Side-chain swaps in an antibody Fv against a helix-turn-helix DNA binding domain protein

The starting design was an antibody Fv that sat mainly on helices of its target, a helix-turn-helix DNA binding domain protein, with both VH and VL at the interface.

Target sequence: MSDTARHPSTQHLLDLFEYEHLPEPLQAVSMPFSTLAHALADQLGDGVEMTVGLRKLLESKDAMVRHAVIQRRARGASE

Starting design: VH: EVQLVESGGGLVQPGGSLRLSCAASGFTLRRHFIHWVRQAPGKGLEWVAVVNPLLGQLNYADSVKGRFTISADTSKNTAYLQMNSLRAEDTAVYYCSRTGSGSRNYMDYWGQGTLVTVSS VL: DIQMTQSPSSLSASVGDRVTITCRASQDTLSTYAWYQQKPGKAPKLLIYSASILQSGVPSRFSGSRSGTDFTLTISSLQPEDFATYYCQQLNLLLLVSTFGQGTKVEIK

Co-folded model of the target and the binder:
């Protein structure tokens, strides 16, 4: 019978999209990535390309969160 | 412990209004999708509305668009369903539910429900 | 919009029986799918998410499967506590929509 649980590598990557511990402005940036990651994993299931896709999505999330941090620092400095 | 508690149900005449509350505890409501799902007596489940206060996202089932408004007061960790222009077919037990942690696509916790009866 | 057509609307079965409930989505979309159990006077309880993954604490006699737009919930050996109503659900948090099947009442024979 097929596996009734998600592959560990997929679940590990999904866990990296958790955002609830972040400051609220960063949560708002990160949450859409988590929603998409979970939707794709739920819809398409496990596989080598799922792992690749989630890694690339995580890199995009990390870049967008860093961008938001830079913007917040710029606002704090001018205020 | 995650809990959702609905309140505000009651008897109302057609054309009337009610506001339902969904008080959350054990998690921060603002960071989740909160749904209203209703069940008419002896009938099945019908999805009604969703809100995510953090992102300002919301939507409604076609059967309630223009009459119902979903909202949240994050300072009270509570979601609301304002129901206007009520009709007999709105009679149901109203449940609130949330998605799982990390915006997972399933409803892991449900409240006990609150009854709304619309009759003349 | 996606319609979820669930069948049968009711069935009678004995303890130990294999029970199969089906659900069909009206469109082949990238939505996710779940199964819920509801007992009289109680809120629904999640059994299966992502079409086939058991929720924590759900007995292994429950299983879910997907073939295209056809979804199946199976109870391999019905137990007394399994007499309830079962619902399939489509959920899409990207589009912010959800639809339930009409339900299947499983009764003691």

VH F33, L54 and L55 covered target M31, while VH R30 paired with target E24. CDR-H3 hydrogen-bonded to target Y19, S34, T35 and H38, and VL L94 lay against target T35, L36 and A39. Numbering is sequential along each chain, and residues without a VH or VL label belong to the target. All structures and effects on binding were computed from a model's assessment of the interface, not measured.

(1) VH S101→D and S103→A with VL I53→V were predicted to impair binding greatly. In the parent, VH S103 hydrogen-bonded to Y19 and T35, VH S101 grazed E20, and VL I53 rested on R6. The candidate could not be placed reliably, so the lost hydroxyl and an acid beside E20 are only possible causes.

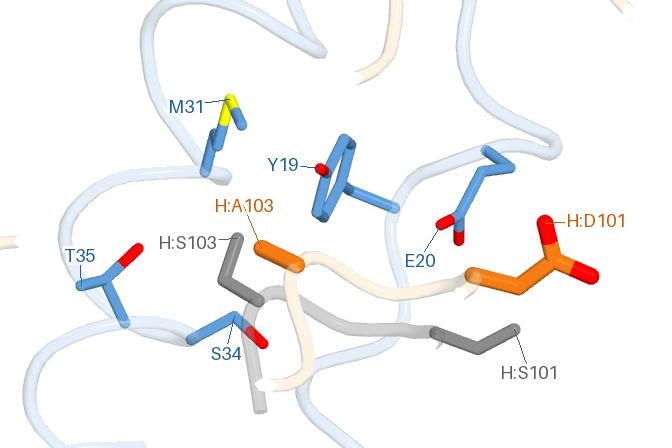
VH S103→A and S101→D near target Y19, E20 and T35, with old side chains gray, new ones orange and target residues blue. In every panel, a dashed line is a polar contact in that particular model; a bond that most other predictions lack is treated as absent in the text.

(2) VH S101→I and R104→P with VL L94→F gave a candidate inferior by the score. VH I101 leaned on E20, and the other new side chains kept their predecessors' partners. However, the hydrogen bonds from VH G102 to S34 and VH S103 to Y19 disappeared, suggesting that a stiffer CDR-H3 fitted less well.

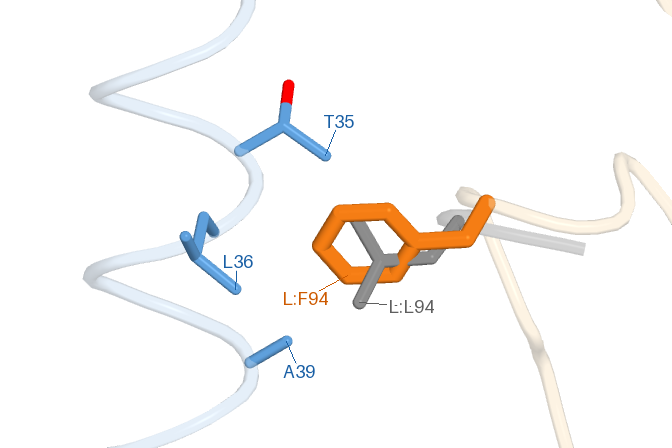
VL L94→F beside target T35, L36 and A39.

(3) VH G100→R with VL T32→F and I53→R was predicted to improve binding, and this candidate became the parent. Where glycine had made no stable contact, VH R100 formed salt bridges with E18 and E20. VL F32 lay against T35, H38 and A39, whereas threonine had met D42. Charge pairing and aromatic packing plausibly outweighed placing VL R53 near the like-charged R6, but the pose also shifted and no swap was isolated.

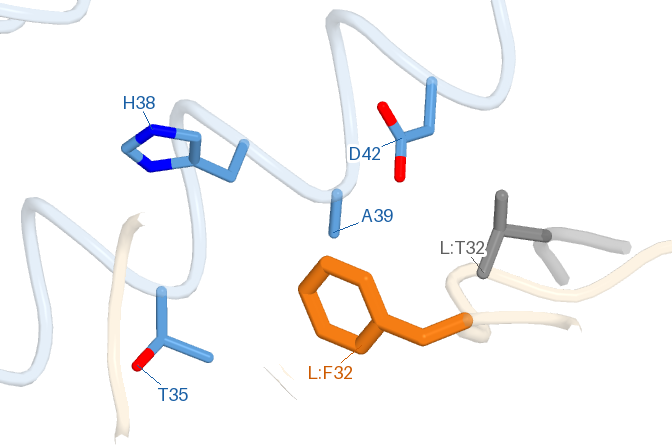
VL T32→F among target T35, H38, A39 and D42.

(4) For VH L54→F with VL D28→F and R53→K, the predicted effect was negative. VH F54 added Q27 and M31 to the leucine's contacts, and VL K53 still held a positive charge near R6. VL F28 replaced a hydrogen bond to Q43 with packing, a possible cost, although other VL residues gained bonds to that glutamine.

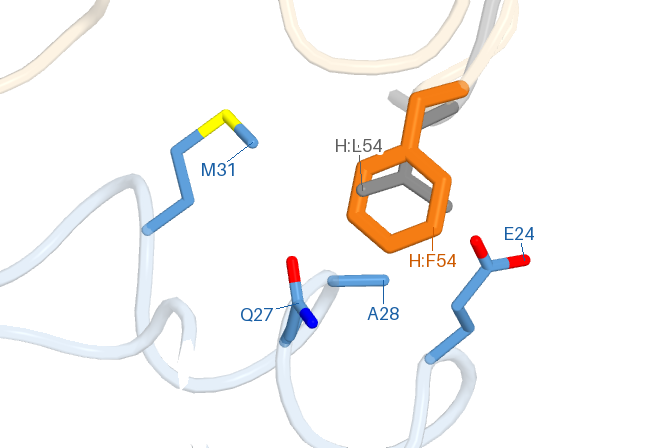
VH L54→F beside target E24, Q27, A28 and M31.

(5) VH L55→N, R100→I and S103→T made the Fv far less likely to bind, by the model. VH I100 gave up the salt bridges to E18 and E20, and VH T103 lacked the serine's hydrogen bond to E18. VH N55 only brushed M31, where leucine had covered A28 and M31. Weaker engagement of both the acidic loop and the nonpolar patch probably contributed.

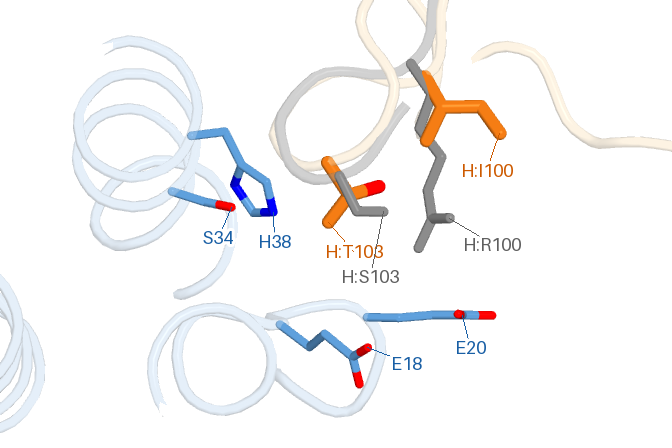
VH S103→T and R100→I near target E18, E20, S34 and H38.

(6) VH R31→K with VL S52→T and L94→F left predicted binding about unchanged, and the parent was retained. VH K31 touched E24 and Q27 without the arginine's salt bridge, and VL T52 loosened the contact with T4. VL F94 reached beyond T35 to L36 and A39, perhaps offsetting those losses.

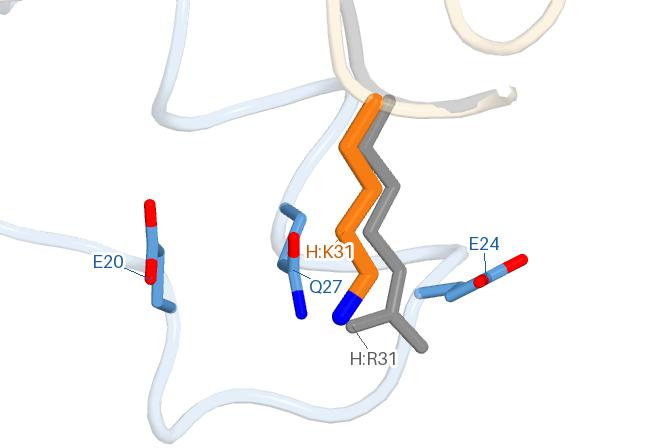
VH R31→K near target E20, E24 and Q27.

(7) VH G102→S with VL S52→G was inferior by the score. Like the glycine, VH S102 only skimmed the surface around Y19, S34 and H38, while VL G52 largely released T4. The salt bridge from VH R31 to E24 also vanished, so these small swaps may have disturbed the seating of distant loops.

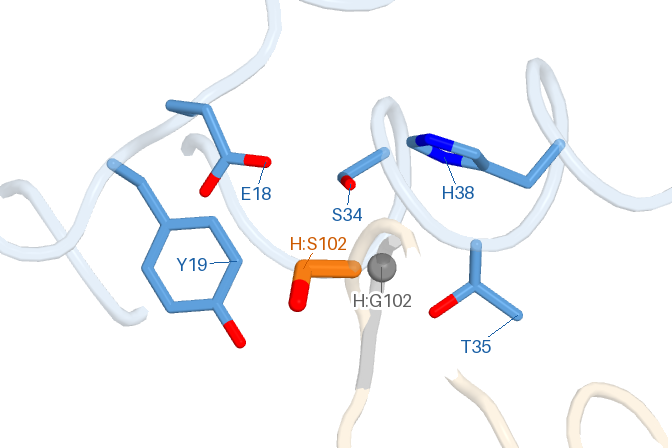
VH G102→S among target E18, Y19, S34, T35 and H38.

(8) The predicted effect of VH R31→K and P53→R was positive, and both swaps were carried forward. VH K31 kept the salt bridge to E24, and VH R53, like the proline, had no persistent target partner. The contacts do not explain the gain; a freer CDR-H2 or extra positive charge toward an acidic surface might.

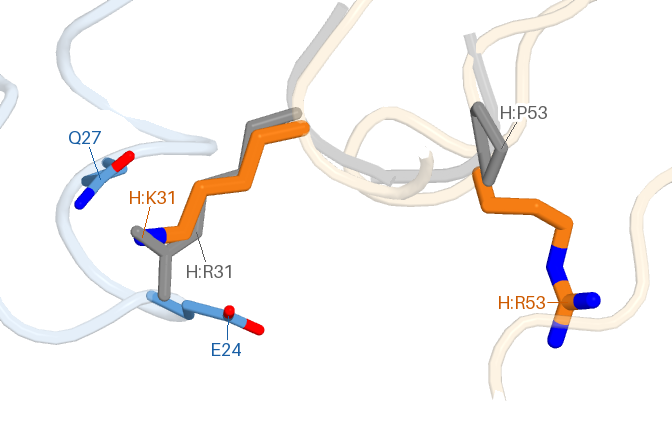
VH R31→K and P53→R with target E24 and Q27.

(9) VH T99→H with VL S31→G and L95→R was predicted to impair binding severely. None of these positions steadily engaged the target before or after. Elsewhere, VH S103 lost its hydrogen bond to E18 and packing was redistributed, pointing to an indirect effect on loop shape.

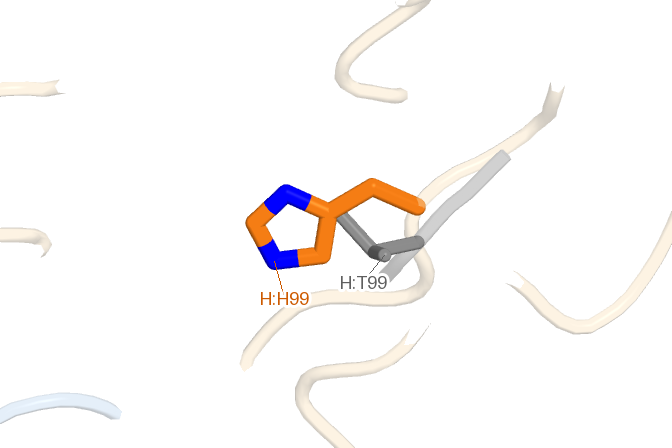
VH T99→H, with no target residue close enough to be drawn.

(10) With VH K31→R and VL L93→F, the candidate was less likely to bind, by the model. VH R31 preserved the pairing with E24, and VL F93 spread over T35, L36 and A39, where leucine had scarcely reached T35. The ring may have displaced its neighbors, since VL L94 left T35 and VH S103 lost its bond to E18.

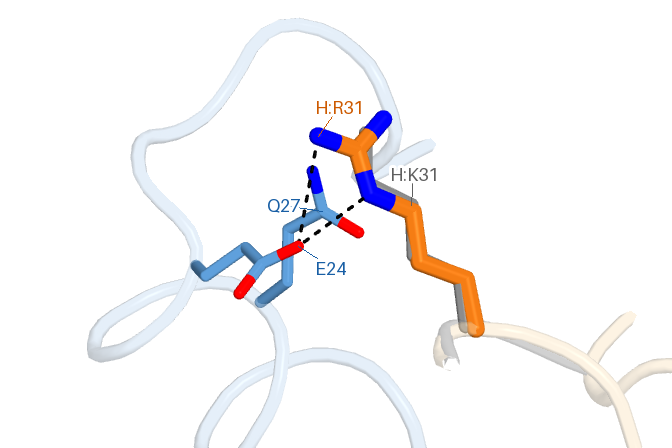
VH K31→R beside target E24 and Q27.

(11) VH S101→G with VL S31→G and L93→V was superior by the score and became the parent. VH G101 surrendered the serine's contacts with M31 and T35 but kept its backbone hydrogen bond to Y19, and VH G102 gained backbone bonds to Y19 and T35. VL V93 took over packing against T35 from VL L94, while VL position 31 remained unengaged. Consecutive glycines may have let CDR-H3 settle closer, though the swaps were not separated.

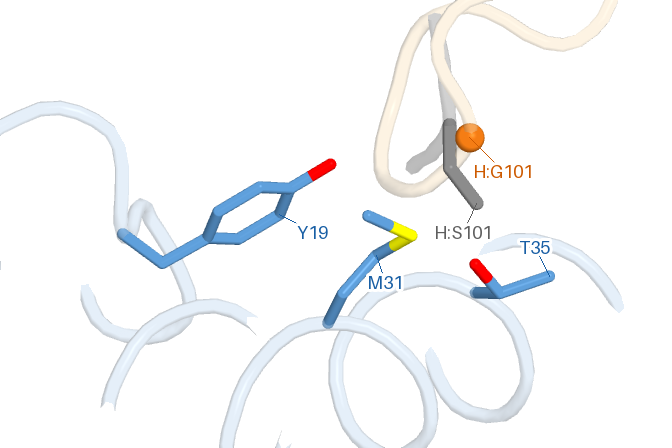
VH S101→G near target Y19, M31 and T35.

(12) VL F32→W and L54→F had a negative predicted effect. Tryptophan met the same T35, H38 and A39 as phenylalanine, and VL position 54 stayed out of contact. VH R100 lost its hold on Y19 and Q27, and VH G101 its bond to Y19, possibly because the larger ring crowded CDR-H3.

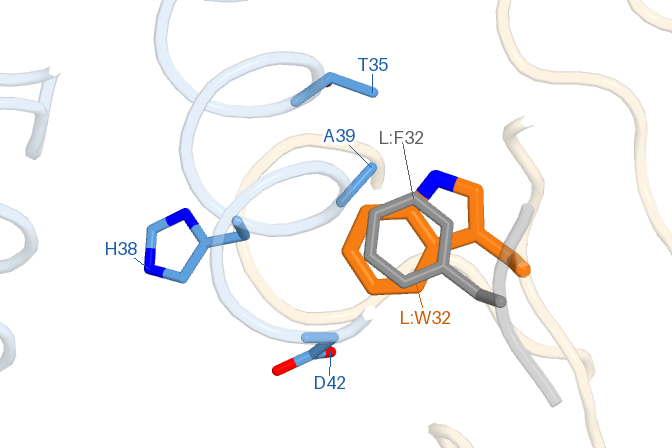
VL F32→W among target T35, H38, A39 and D42.

(13) VH G101→T and G102→N left the candidate much less likely to bind, by the model. The glycines' backbone hydrogen bonds to the target were lost, leaving only a glancing contact between VH N102 and E20. VH R100 and S103 also lost hydrogen bonds, consistent with a loop conformation that depended on glycine.

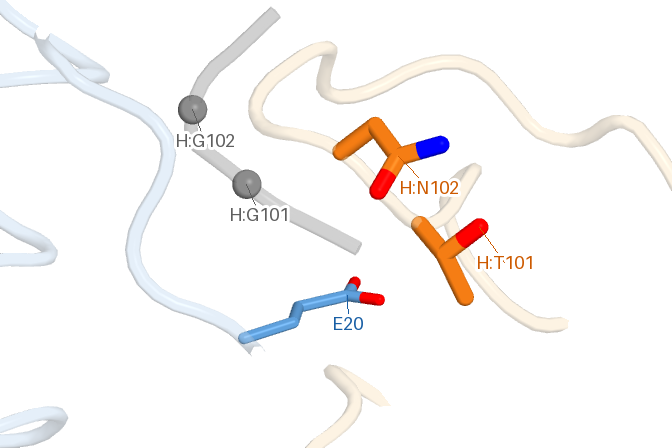
VH G101→T and G102→N near target E20, with the parent laid onto the new pose.

(14) VH G102→H and N105→M with VL L30→V were far inferior by the score. VH H102 lay against Y19 and kept that backbone bond but lost the one to T35. VH position 105 remained marginal, and the shorter VL V30 no longer reached Q43. VH R100 and S103 again lost hydrogen bonds, suggesting that added bulk unseated the loop.

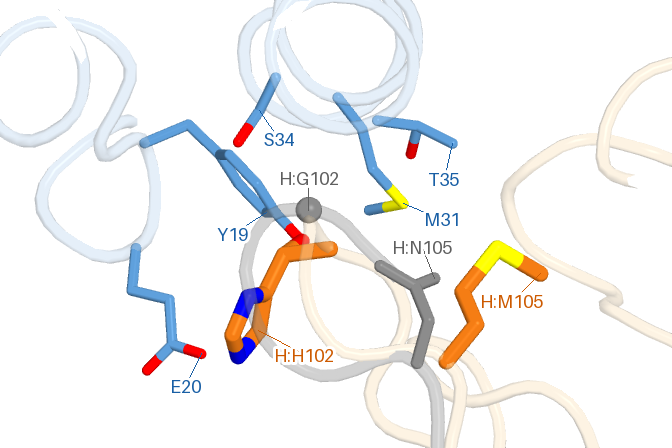
VH G102→H and N105→M near target Y19, E20, M31, S34 and T35.

(15) VH G102→W with VL R53→H was predicted to impair binding sharply. VH W102 gained packing against Y19 and M31 but lacked the backbone bond to T35, and VH R100 and G101 both lost contacts with Y19. VL H53 withdrew from T4 and R6. Neither the added packing nor relief of charge repulsion appeared to compensate for the disturbed loop.

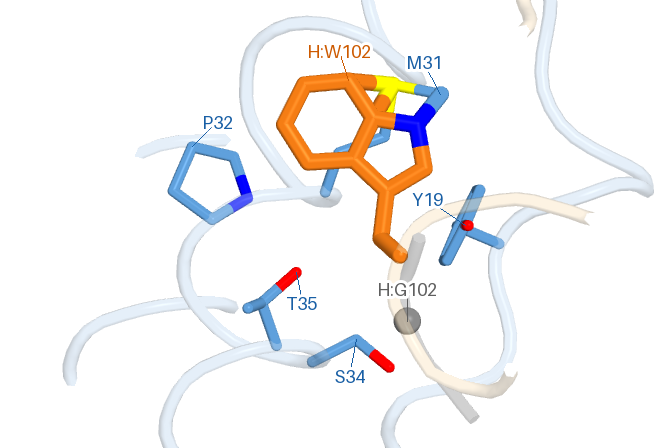
VH G102→W among target Y19, M31, P32, S34 and T35.

Candidate 11 was the best overall, far superior to the start by the score and with a confidently predicted interface. It carried VH R31→K, P53→R, G100→R and S101→G, and VL S31→G, T32→F, I53→R and L93→V.

Final design: VH: EVQLVESGGGLVQPGGSLRLSCAASGFTLRKHFIHWVRQAPGKGLEWVAVVNRLLGQLNYADSVKGRFTISADTSKNTAYLQMNSLRAEDTAVYYCSRTRGGSRNYMDYWGQGTLVTVSS VL: DIQMTQSPSSLSASVGDRVTITCRASQDTLGFYAWYQQKPGKAPKLLIYSASRLQSGVPSRFSGSRSGTDFTLTISSLQPEDFATYYCQQLNVLLLVSTFGQGTKVEIK

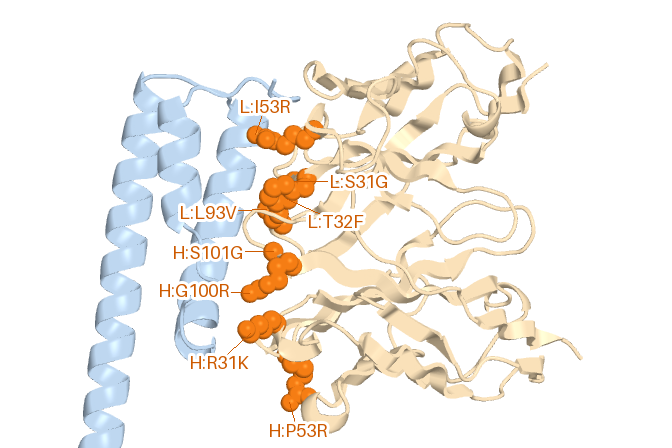
The final complex, with the target pale blue, the binder pale orange and side chains that differ from the start as orange spheres.

The predictions favored basic side chains facing the target's acids, with VH R100 and R104 at E20 and VH R30 at E24. They favored glycine at VH 101 and 102, where the backbone bonded to Y19 and T35, and serine at VH 103 for E18. Nonpolar side chains covered the helical surface: VH F33, L54 and L55 around A28 and M31, and VL L30, F32 and V93 from T35 to L40. Polar VL D28 and S50 met Q43 and D42.

The predictions disfavored candidates that put a side chain at VH 102, removed the charge at VH 100, or enlarged VL F32 or L93, although each such swap came with others. Extra aromatic packing generally did not pay when the hydrogen bonds of CDR-H3 were lost.